Designing a minibinder against flavodoxin

The chemical problem at this site on flavodoxin was to cover a mixed surface. Aromatic side chains lay beside glycine-containing loops, where the backbone was exposed, and beside helices bearing lysine, arginine and glutamate. A partner had to bury the nonpolar parts without leaving the polar groups stripped of water and unpaired.

The target sequence was: MAKVLIAYYSRKGQNYWNGSIKNLAKGNTEVVAEMIQKAVGGDLFEIETVKEYPVDYTECTEVAKEELRAKARPELKAYPESMDEYDVIFLGYPCWWGTMPMGVYTFLEHFNFSGKKIVPFCTHEGSRMGGSVNQIKKTAPGAVVPEGLPVHGAEAAEAEDEVAAWAKKSLSAEAGEAGFIKRTLHLG

The starting design, a 66-residue minibinder with three helices, was: DEDEEEEDLRELMEAAAEFLEAMDENPDFDEETERAMERLREALERLNINPDQAFHILYRYQRRNR

A model of the two together, with the target as the first chain:
């Protein structure tokens, strides 16, 4: 049985929510991460930056923009003790400026994911995955990175059946398999 | 007025689309991506909206294939 890590970054408090700013007691990405764990088991790990983002939503978007512009790697409060035991990593994050928050890059750069499967899930209000899958592939070379699951943030609490089905399929040897694609495509 | 708002909205959608394409194609956040981000920032300011609203608008527009 594949050993599973569910690693995620999630913003609580002020978030854009279906047309307005809402103060969330639990961030949307955390909600989805917990649904994944309920469906397939595995260890939950919350990615947390040492430096807190502003409580104000607009201020947070500006800090996130500057971090992206600067190619920042914010320091994290903690890491899993080891990545060696995990074969599959569900990686969750909100879509910030078309990509993952910079702290997720810090997390990915800390370990060697070669030979592992990184299964992304991204909470968004319209950007879907953005460019995040390509960013994961570049930041974690050698990992198998399927297309992942975009989850509309305002709908996250109602997505349990979809998330569960997707998570179970992602653990299947045939879900997103490069070998299956080769058998069905005329690769040149 | 409505004509100005339509022009601002069209610029917003173009800026948002350009930015997302740049992010997808240029994983190292190069100068072209920075230019696209600044274009999007200016469009956001004109309409007094946030990035999530812009991407939401773009998503609906692209689905209509206008």
């Amino acid at each position: 049985m594949a050993k599973v890590l569910i690693a995620y970054y999630s913003r609580k408090g002020q978030n854009y929510w279906n047309g307005s700013i809402k103060n969330l007691a639990k961030g949307n990405t955390e909600v989805v991460a917990e649904m994944i764990q309920k469906a397939v088991g595995g260890d939950l790990f919350e990615i947390e930056t040492v430096k807190e983002y502003p409580v104000d939503y607009t201020e947070c978007t500006e800090v996130a923009k500057e971090e992206l512009r600067a190619k920042a790697r914010p320091e994290l409060k903690a890491y899993p003790e080891s990545m060696d035991e995990y074969d599959v990593i569900f990686l969750g994050y909100p879509c910030w400026w078309g990509t993952m928050p910079m702290g997720v890059y810090t997390f990915l750069e800390h370990f060697n994911f070669s030979g592992k499967k990184i299964v992304p899930f991204c909470t968004h209000e319209g950007s879907r995955m953005g460019g995040s899958v390509n960013q994961i592939k570049k930041t974690a070379p050698g990992a198998v990175v399927p297309e992942g699951l975009p989850v509309h943030g305002a709908e996250a609490a109602e997505a349990e059946d979809e998330v569960a089905a997707w998570a179970k399929k992602s653990l299947s040897a045939e879900a997103g398999e490069a070998g299956f694609i080769k058998r069905t495509l005329h690769l040149g | 007025d409505e004509d100005e708002e339509e022009e601002d909205l069209r610029e917003l959608m173009e800026a948002a689309a350009e930015f997302l394409e740049a992010m997808d194609e240029n994983p190292d956040f190069d100068e072209e991506t920075e230019r696209a981000m600044e274009r999007l920032r200016e469009a956001l300011e004109r309409l007094n909206i946030n990035p999530d609203q812009a991407f939401h608008i773009l998503y609906r527009y692209q689905r209509r294939n206008r």

All structures and all shifts in binding described here came from computation, and none was checked by measurement. A script chose the replacements, making each variant from the running best, which at first was the starting design. Replacements always refer to binder positions.

The first variant carried E34→Y. In the binder's second helix, E34 had rested against the target's R69 and formed a salt bridge with it. Following this replacement, the binder was predicted to bind more weakly, and the change was dropped. No reliable bound arrangement emerged, so the tyrosine's contacts were unknown. A neutral ring cannot supply a carboxylate's charge, and the missing ion pair was a plausible cause.

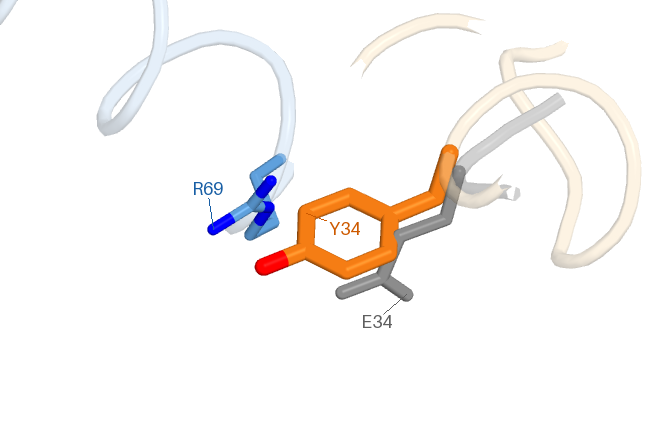
E34→Y near the target's R69, with the variant laid onto the earlier pose, the old side chain in gray, the new one in orange and target residues in blue. Dashes in these pictures mark polar contacts in a single prediction; the text goes by what most predictions agree on, which may be fewer bonds.

L20→Q altered the first helix, where the leucine had only grazed the target's G98. According to the model, the replacement likely diminished binding, and leucine stayed. The variant could not be placed on the target with confidence. So light a contact explained little, although a polar amide might have suited a partly buried position less well than a hydrocarbon did.

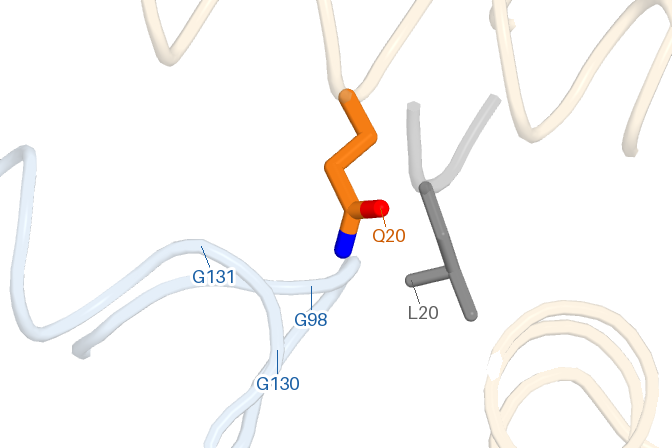
L20→Q with the target's G98, G130 and G131.

Next door, F19→D replaced a phenylalanine that had lain against the target's W97. The prediction classed this variant as strongly affinity-reducing, and it was discarded. Its position on the target was also uncertain. Aspartate offers little nonpolar surface to an indole and is costly to remove from water, which probably made it a poor substitute for the ring.

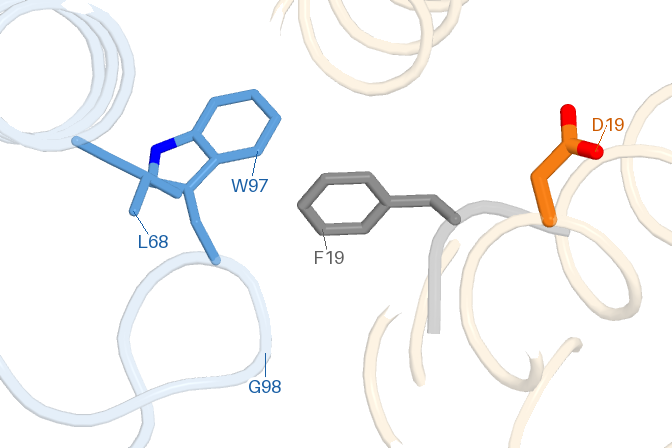
F19→D, laid onto the earlier pose, with the target's L68, W97 and G98.

P27→R fell in the loop after the first helix. The proline had touched the target's K138 and shared a backbone hydrogen bond with its Q135. With this replacement, the target was expected to be held about equally tightly, so the running best stood. Arginine kept the hydrogen bond but lost the contact with K138, suggesting that the backbone mattered more here than the side chain.

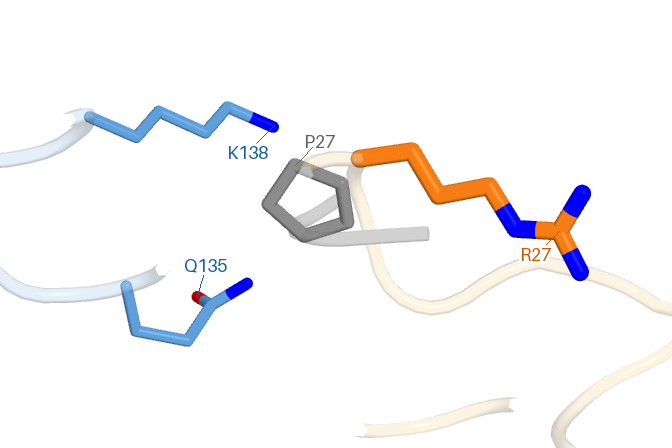
P27→R with the target's Q135 and K138.

L44→R changed a second-helix leucine that had just brushed the target's W97. Against the running best, the advantage in predicted binding went to the variant, which took its place. The arginine itself did no more than brush W97. Elsewhere, the binder's D24 and Y59 gained contact with the target's G131 and H124, respectively, and the binder's R41 was no longer close to the like-charged target K65. Some packing was lost, between binder E34 and target R69 and between binder M37 and target L68. A small resettling of the interface may have helped, but the new residue's own contacts did not explain the gain.

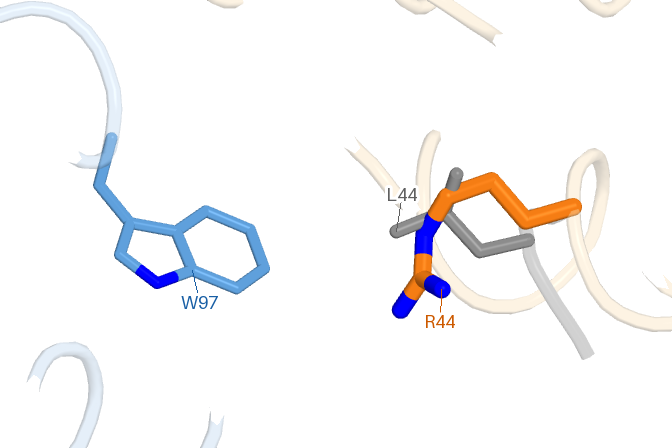
L44→R beside the target's W97.

Q53→E and F55→Y came together in the third helix. Q53 had leaned on the target's Y16, and F55 had covered its G126 and S127. After these replacements, the modelled binding was much weaker, and neither was kept. There was no dependable structure of the complex. An added charge near Y16 or an added hydroxyl against the loop could have been responsible, and the pair did not separate these possibilities.

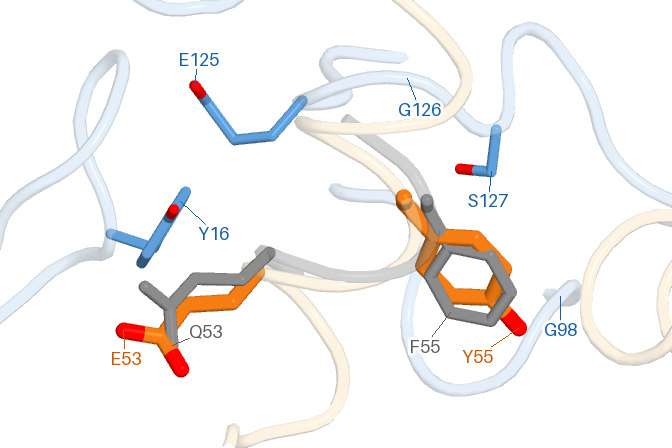
Q53→E and F55→Y with the target's Y16, G98, E125, G126 and S127.

L20→V returned to the first-helix leucine, which in the running best now rested on the target's S127. The model indicated that the replacement likely diminished binding greatly, and it was rejected. No convincing placement was found. Valine is nonpolar, but it is shorter than leucine and less favorable in a helix. Taken with the glutamine variant, this suggested that the position needed leucine's shape as well as its hydrophobicity.

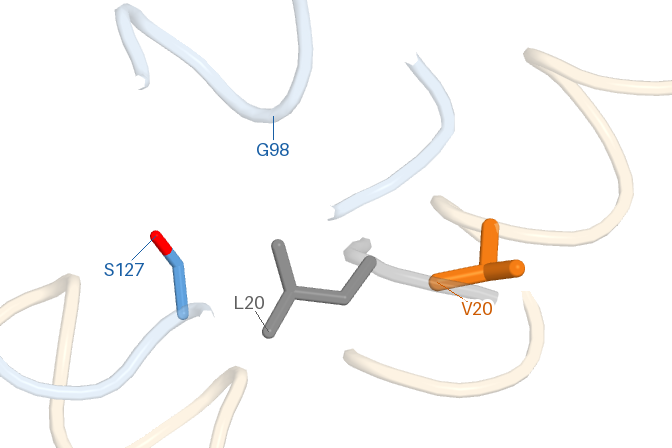
L20→V with the target's G98 and S127.

R41→D reversed a charge in the second helix. R41 had started out near the target's K65 but by now had no persistent contact with the target. This variant was classed as affinity-enhancing in the prediction and became the running best, with R44 retained. The aspartate formed a salt bridge with K65. An idle positive residue had become a partner for a target lysine, which was the likely source of the improvement.

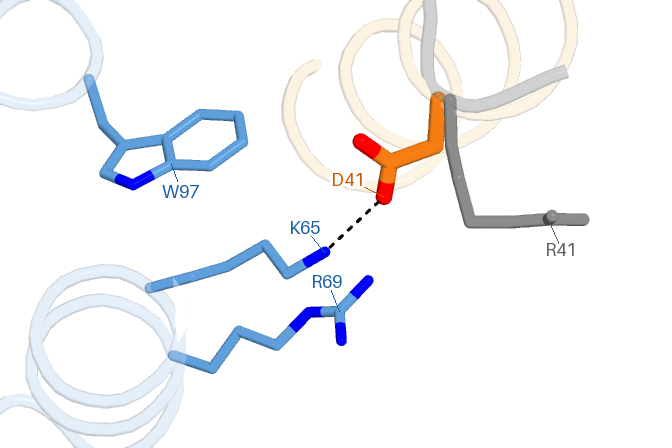
R41→D with the target's K65, R69 and W97.

D24→E and D52→N formed the next variant. At the end of the first helix, D24 had touched the target's G131 and made both backbone and side-chain hydrogen bonds with its N134. In the third helix, D52 had contacted the target's Y16, Y57 and E125 and hydrogen-bonded to Y57. With both in place, the computed hold on the target was about as tight as before, and the pair was not adopted.

E24 kept only the backbone bond, while N52 lost its packing against Y57 but kept the hydrogen bond and its other contacts. The binder's R44 gained a salt bridge with target E62, its H56 switched hydrogen-bond partners from the target's E125 backbone to Y16, and its N50 lost a bond to target Y57. These changes may have offset one another. An amide can hydrogen-bond to tyrosine much as a carboxylate does, so the charge at position 52 appeared dispensable in this pairing.

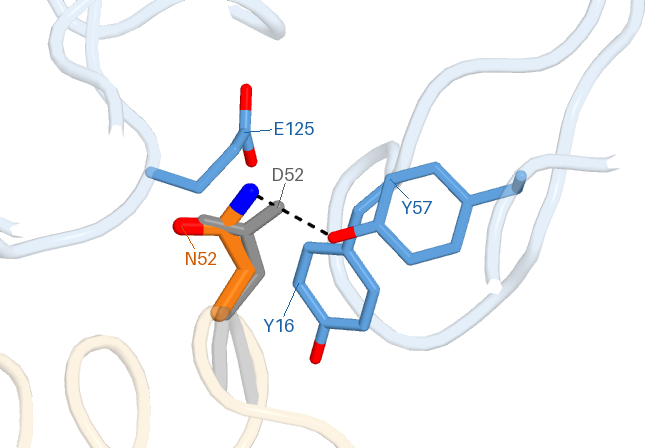
D52→N with the target's Y16, Y57 and E125.

F19→Y added a hydroxyl to the ring that lay on the target's W97. Its comparison with the running best was roughly a tie in predicted binding, so phenylalanine remained. Tyrosine preserved the packing and added a hydrogen bond to the W97 backbone, while the binder's M23 lost contact with target G98. Set beside the aspartate variant, this pointed to the aromatic ring as the important feature.

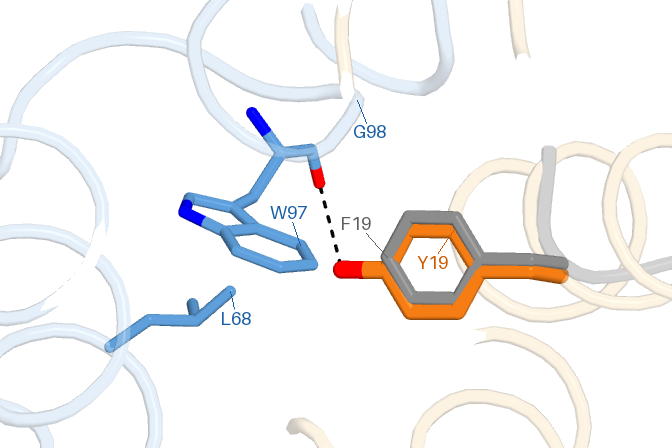
F19→Y with the target's L68, W97 and G98.

L20→Y and D52→W put large aromatic groups in the first and third helices. L20 had rested on the target's S127, and D52 had sat among its Y16, Y57 and E125, hydrogen-bonded to Y57. Following these replacements, the binder was predicted to bind far more weakly, and both were abandoned.

Y20 lay against the target's G98 instead. W52 spread over the target's Y16, S20, I21 and Y57 and hydrogen-bonded to its T58. The binder's H56 gained a bond to target Y16, but its M23 and D24 left target G98 and G131, and its N50 no longer bonded to target Y57. The extra bulk may have disturbed a close fit, though neither replacement could be blamed alone. New contacts evidently did not guarantee a better prediction.

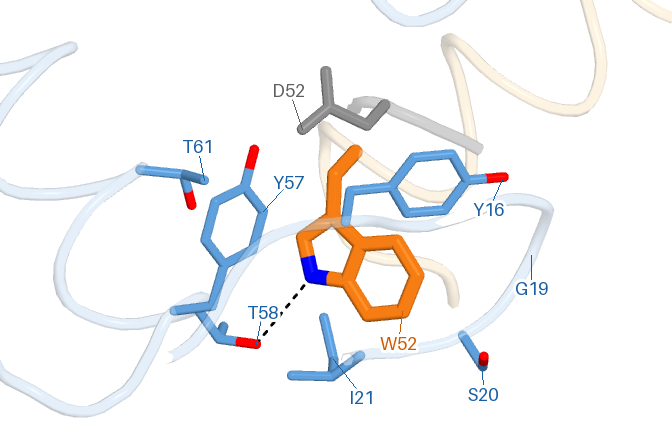
D52→W with the target's Y16, S20, I21, Y57 and T58.

E34→H revisited the glutamate that formed a salt bridge with the target's R69. From what the model showed, this likely diminished binding, and glutamate was retained. Histidine found no lasting partner. Nearby packing rearranged, with the binder's F29 moving off target R69 and onto Q135, and a new salt bridge between binder R44 and target E62 apparently did not compensate. Like tyrosine, histidine lacked a negative charge, strengthening the inference that R69 favored an acidic partner.

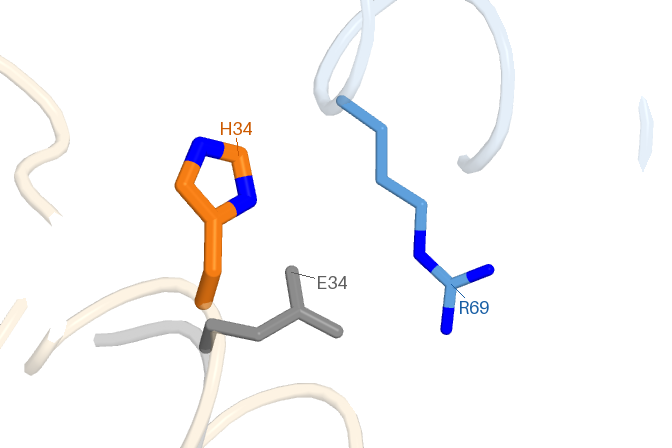
E34→H near the target's R69.

Q53→G and Y59→E both altered the third helix. Q53 had leaned on the target's Y16, and Y59 had stretched across its H124, G126, R128 and H152. The calculation placed this variant in the affinity-enhancing class, and both replacements joined R44 and D41 in the running best. G53 scarcely reached Y16, and the binder's N50 lost its hydrogen bond to target Y57. E59 stayed against G126 and formed a hydrogen bond with H152. A carboxylate may have suited this histidine- and arginine-bearing patch better than a ring did, but the glycine could also have contributed, and neither was tested alone.

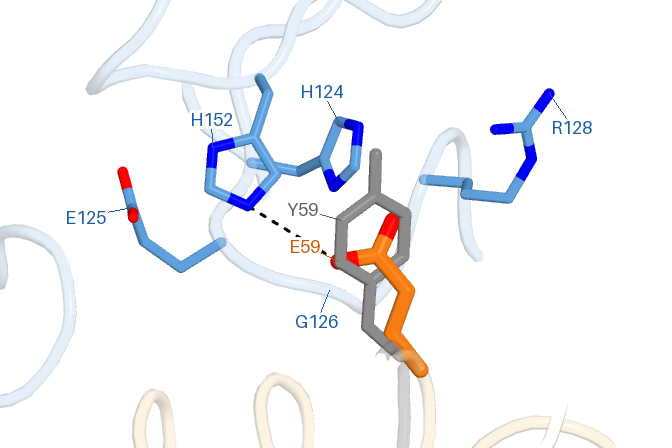
Y59→E with the target's H124, E125, G126, R128 and H152.

F19→Y was then made in this new background, where the phenylalanine still lay on the target's W97. Had it been adopted, the target would have been held about equally tightly by prediction, so it was passed over. Again the tyrosine kept the packing and bonded to the W97 backbone, and again binder M23 left target G98. The hydrogen bond perhaps only repaid the cost of desolvating and accommodating the hydroxyl.

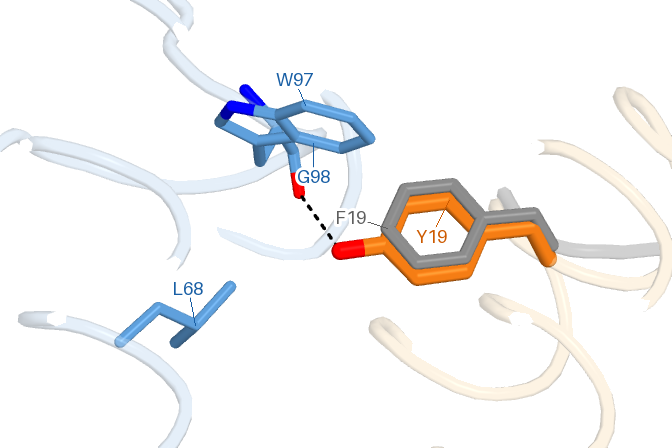
F19→Y in the updated binder, with the target's L68, W97 and G98.

H56→A shortened a third-helix residue that had touched the target's Y16 and hydrogen-bonded to the backbone of its E125. In computed binding, the variant and the running best were about level, and histidine stayed. Alanine still touched Y16 but could not make the hydrogen bond. That bond probably contributed little overall, or alanine's preference for helices made up for it.

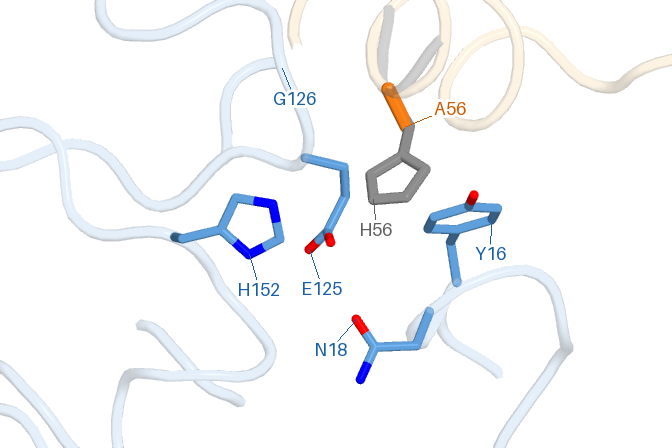
H56→A with the target's Y16, N18, E125, G126 and H152.

P27→G removed the ring from the loop proline, whose backbone had been hydrogen-bonded to the target's Q135. After this replacement, the binder was expected to bind about as strongly as before, and the running best was unchanged. Glycine preserved the bond, and the binder's N26 gained a backbone bond to Q135 as well. That proline, arginine and glycine all served was consistent with an interaction carried by the main chain.

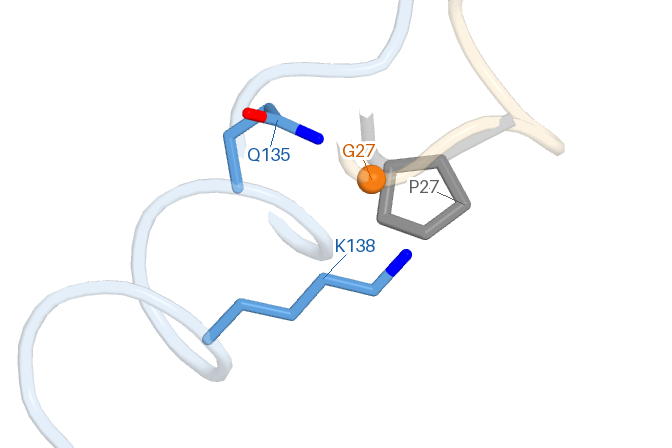
P27→G with the target's Q135 and K138.

E34→D and F55→S shortened side chains in the second and third helices. E34 had been paired with the target's R69, and F55 had covered its G126 and S127. The model suggested that together they likely diminished binding severely, and neither was carried forward. D34 maintained the salt bridge, and the binder's E38 formed another with R69. S55 touched only G126, and the binder's H56 lost its bond to the target's E125 backbone. Because the ion pair survived, loss of the phenyl ring was the more tempting explanation, but the variant did not isolate it.

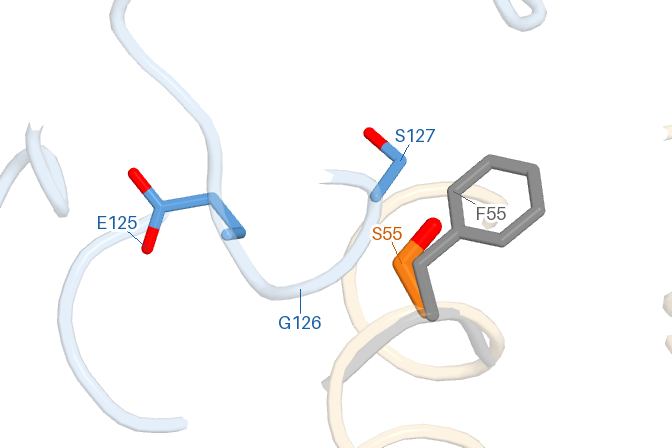
F55→S with the target's E125, G126 and S127.

The best design overall therefore carried R41→D, L44→R, Q53→G and Y59→E. Its predicted binding was far better than that of the starting design, and its interface was modelled with confidence.

Its sequence was: DEDEEEEDLRELMEAAAEFLEAMDENPDFDEETERAMERLDEARERLNINPDGAFHILERYQRRNR

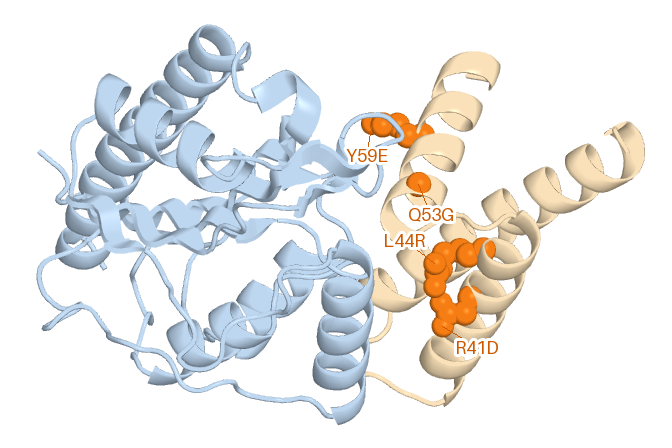
The whole final complex, with the target in pale blue, the binder in pale orange and the side chains that differ from the start as orange spheres.

The predictions favored a nonpolar center with matched polar groups around it. The target's W97 was best served by an aromatic ring at binder position 19, with binder M37 and P51 alongside and M23 covering the neighboring target L68, G98 and T99. Against the target's G126 and S127 loop, the favored residues were leucine at binder position 20 and, less certainly, phenylalanine at 55. Acidic residues at binder positions 34 and 41 suited the target's R69 and K65, and binder D28 paired with target K138, although that position was never varied. Arginine was preferred to leucine at 44 for unclear reasons, despite ending up near the target's K65. Glutamate at 59, facing the target's H152, was supported only in company with glycine at 53.

Binder position 52 accommodated a small hydrogen-bonding side chain for the target's Y57, while positions 27 and 56 tolerated the substitutions tried. The predictions argued against putting aspartate in place of the ring at 19, exchanging L20 for a polar or shorter residue, removing the negative charge at 34, or adding bulk at 20 and 52 together. Since both variants that altered F55 fared badly, each alongside another replacement, they also favored leaving that ring in place.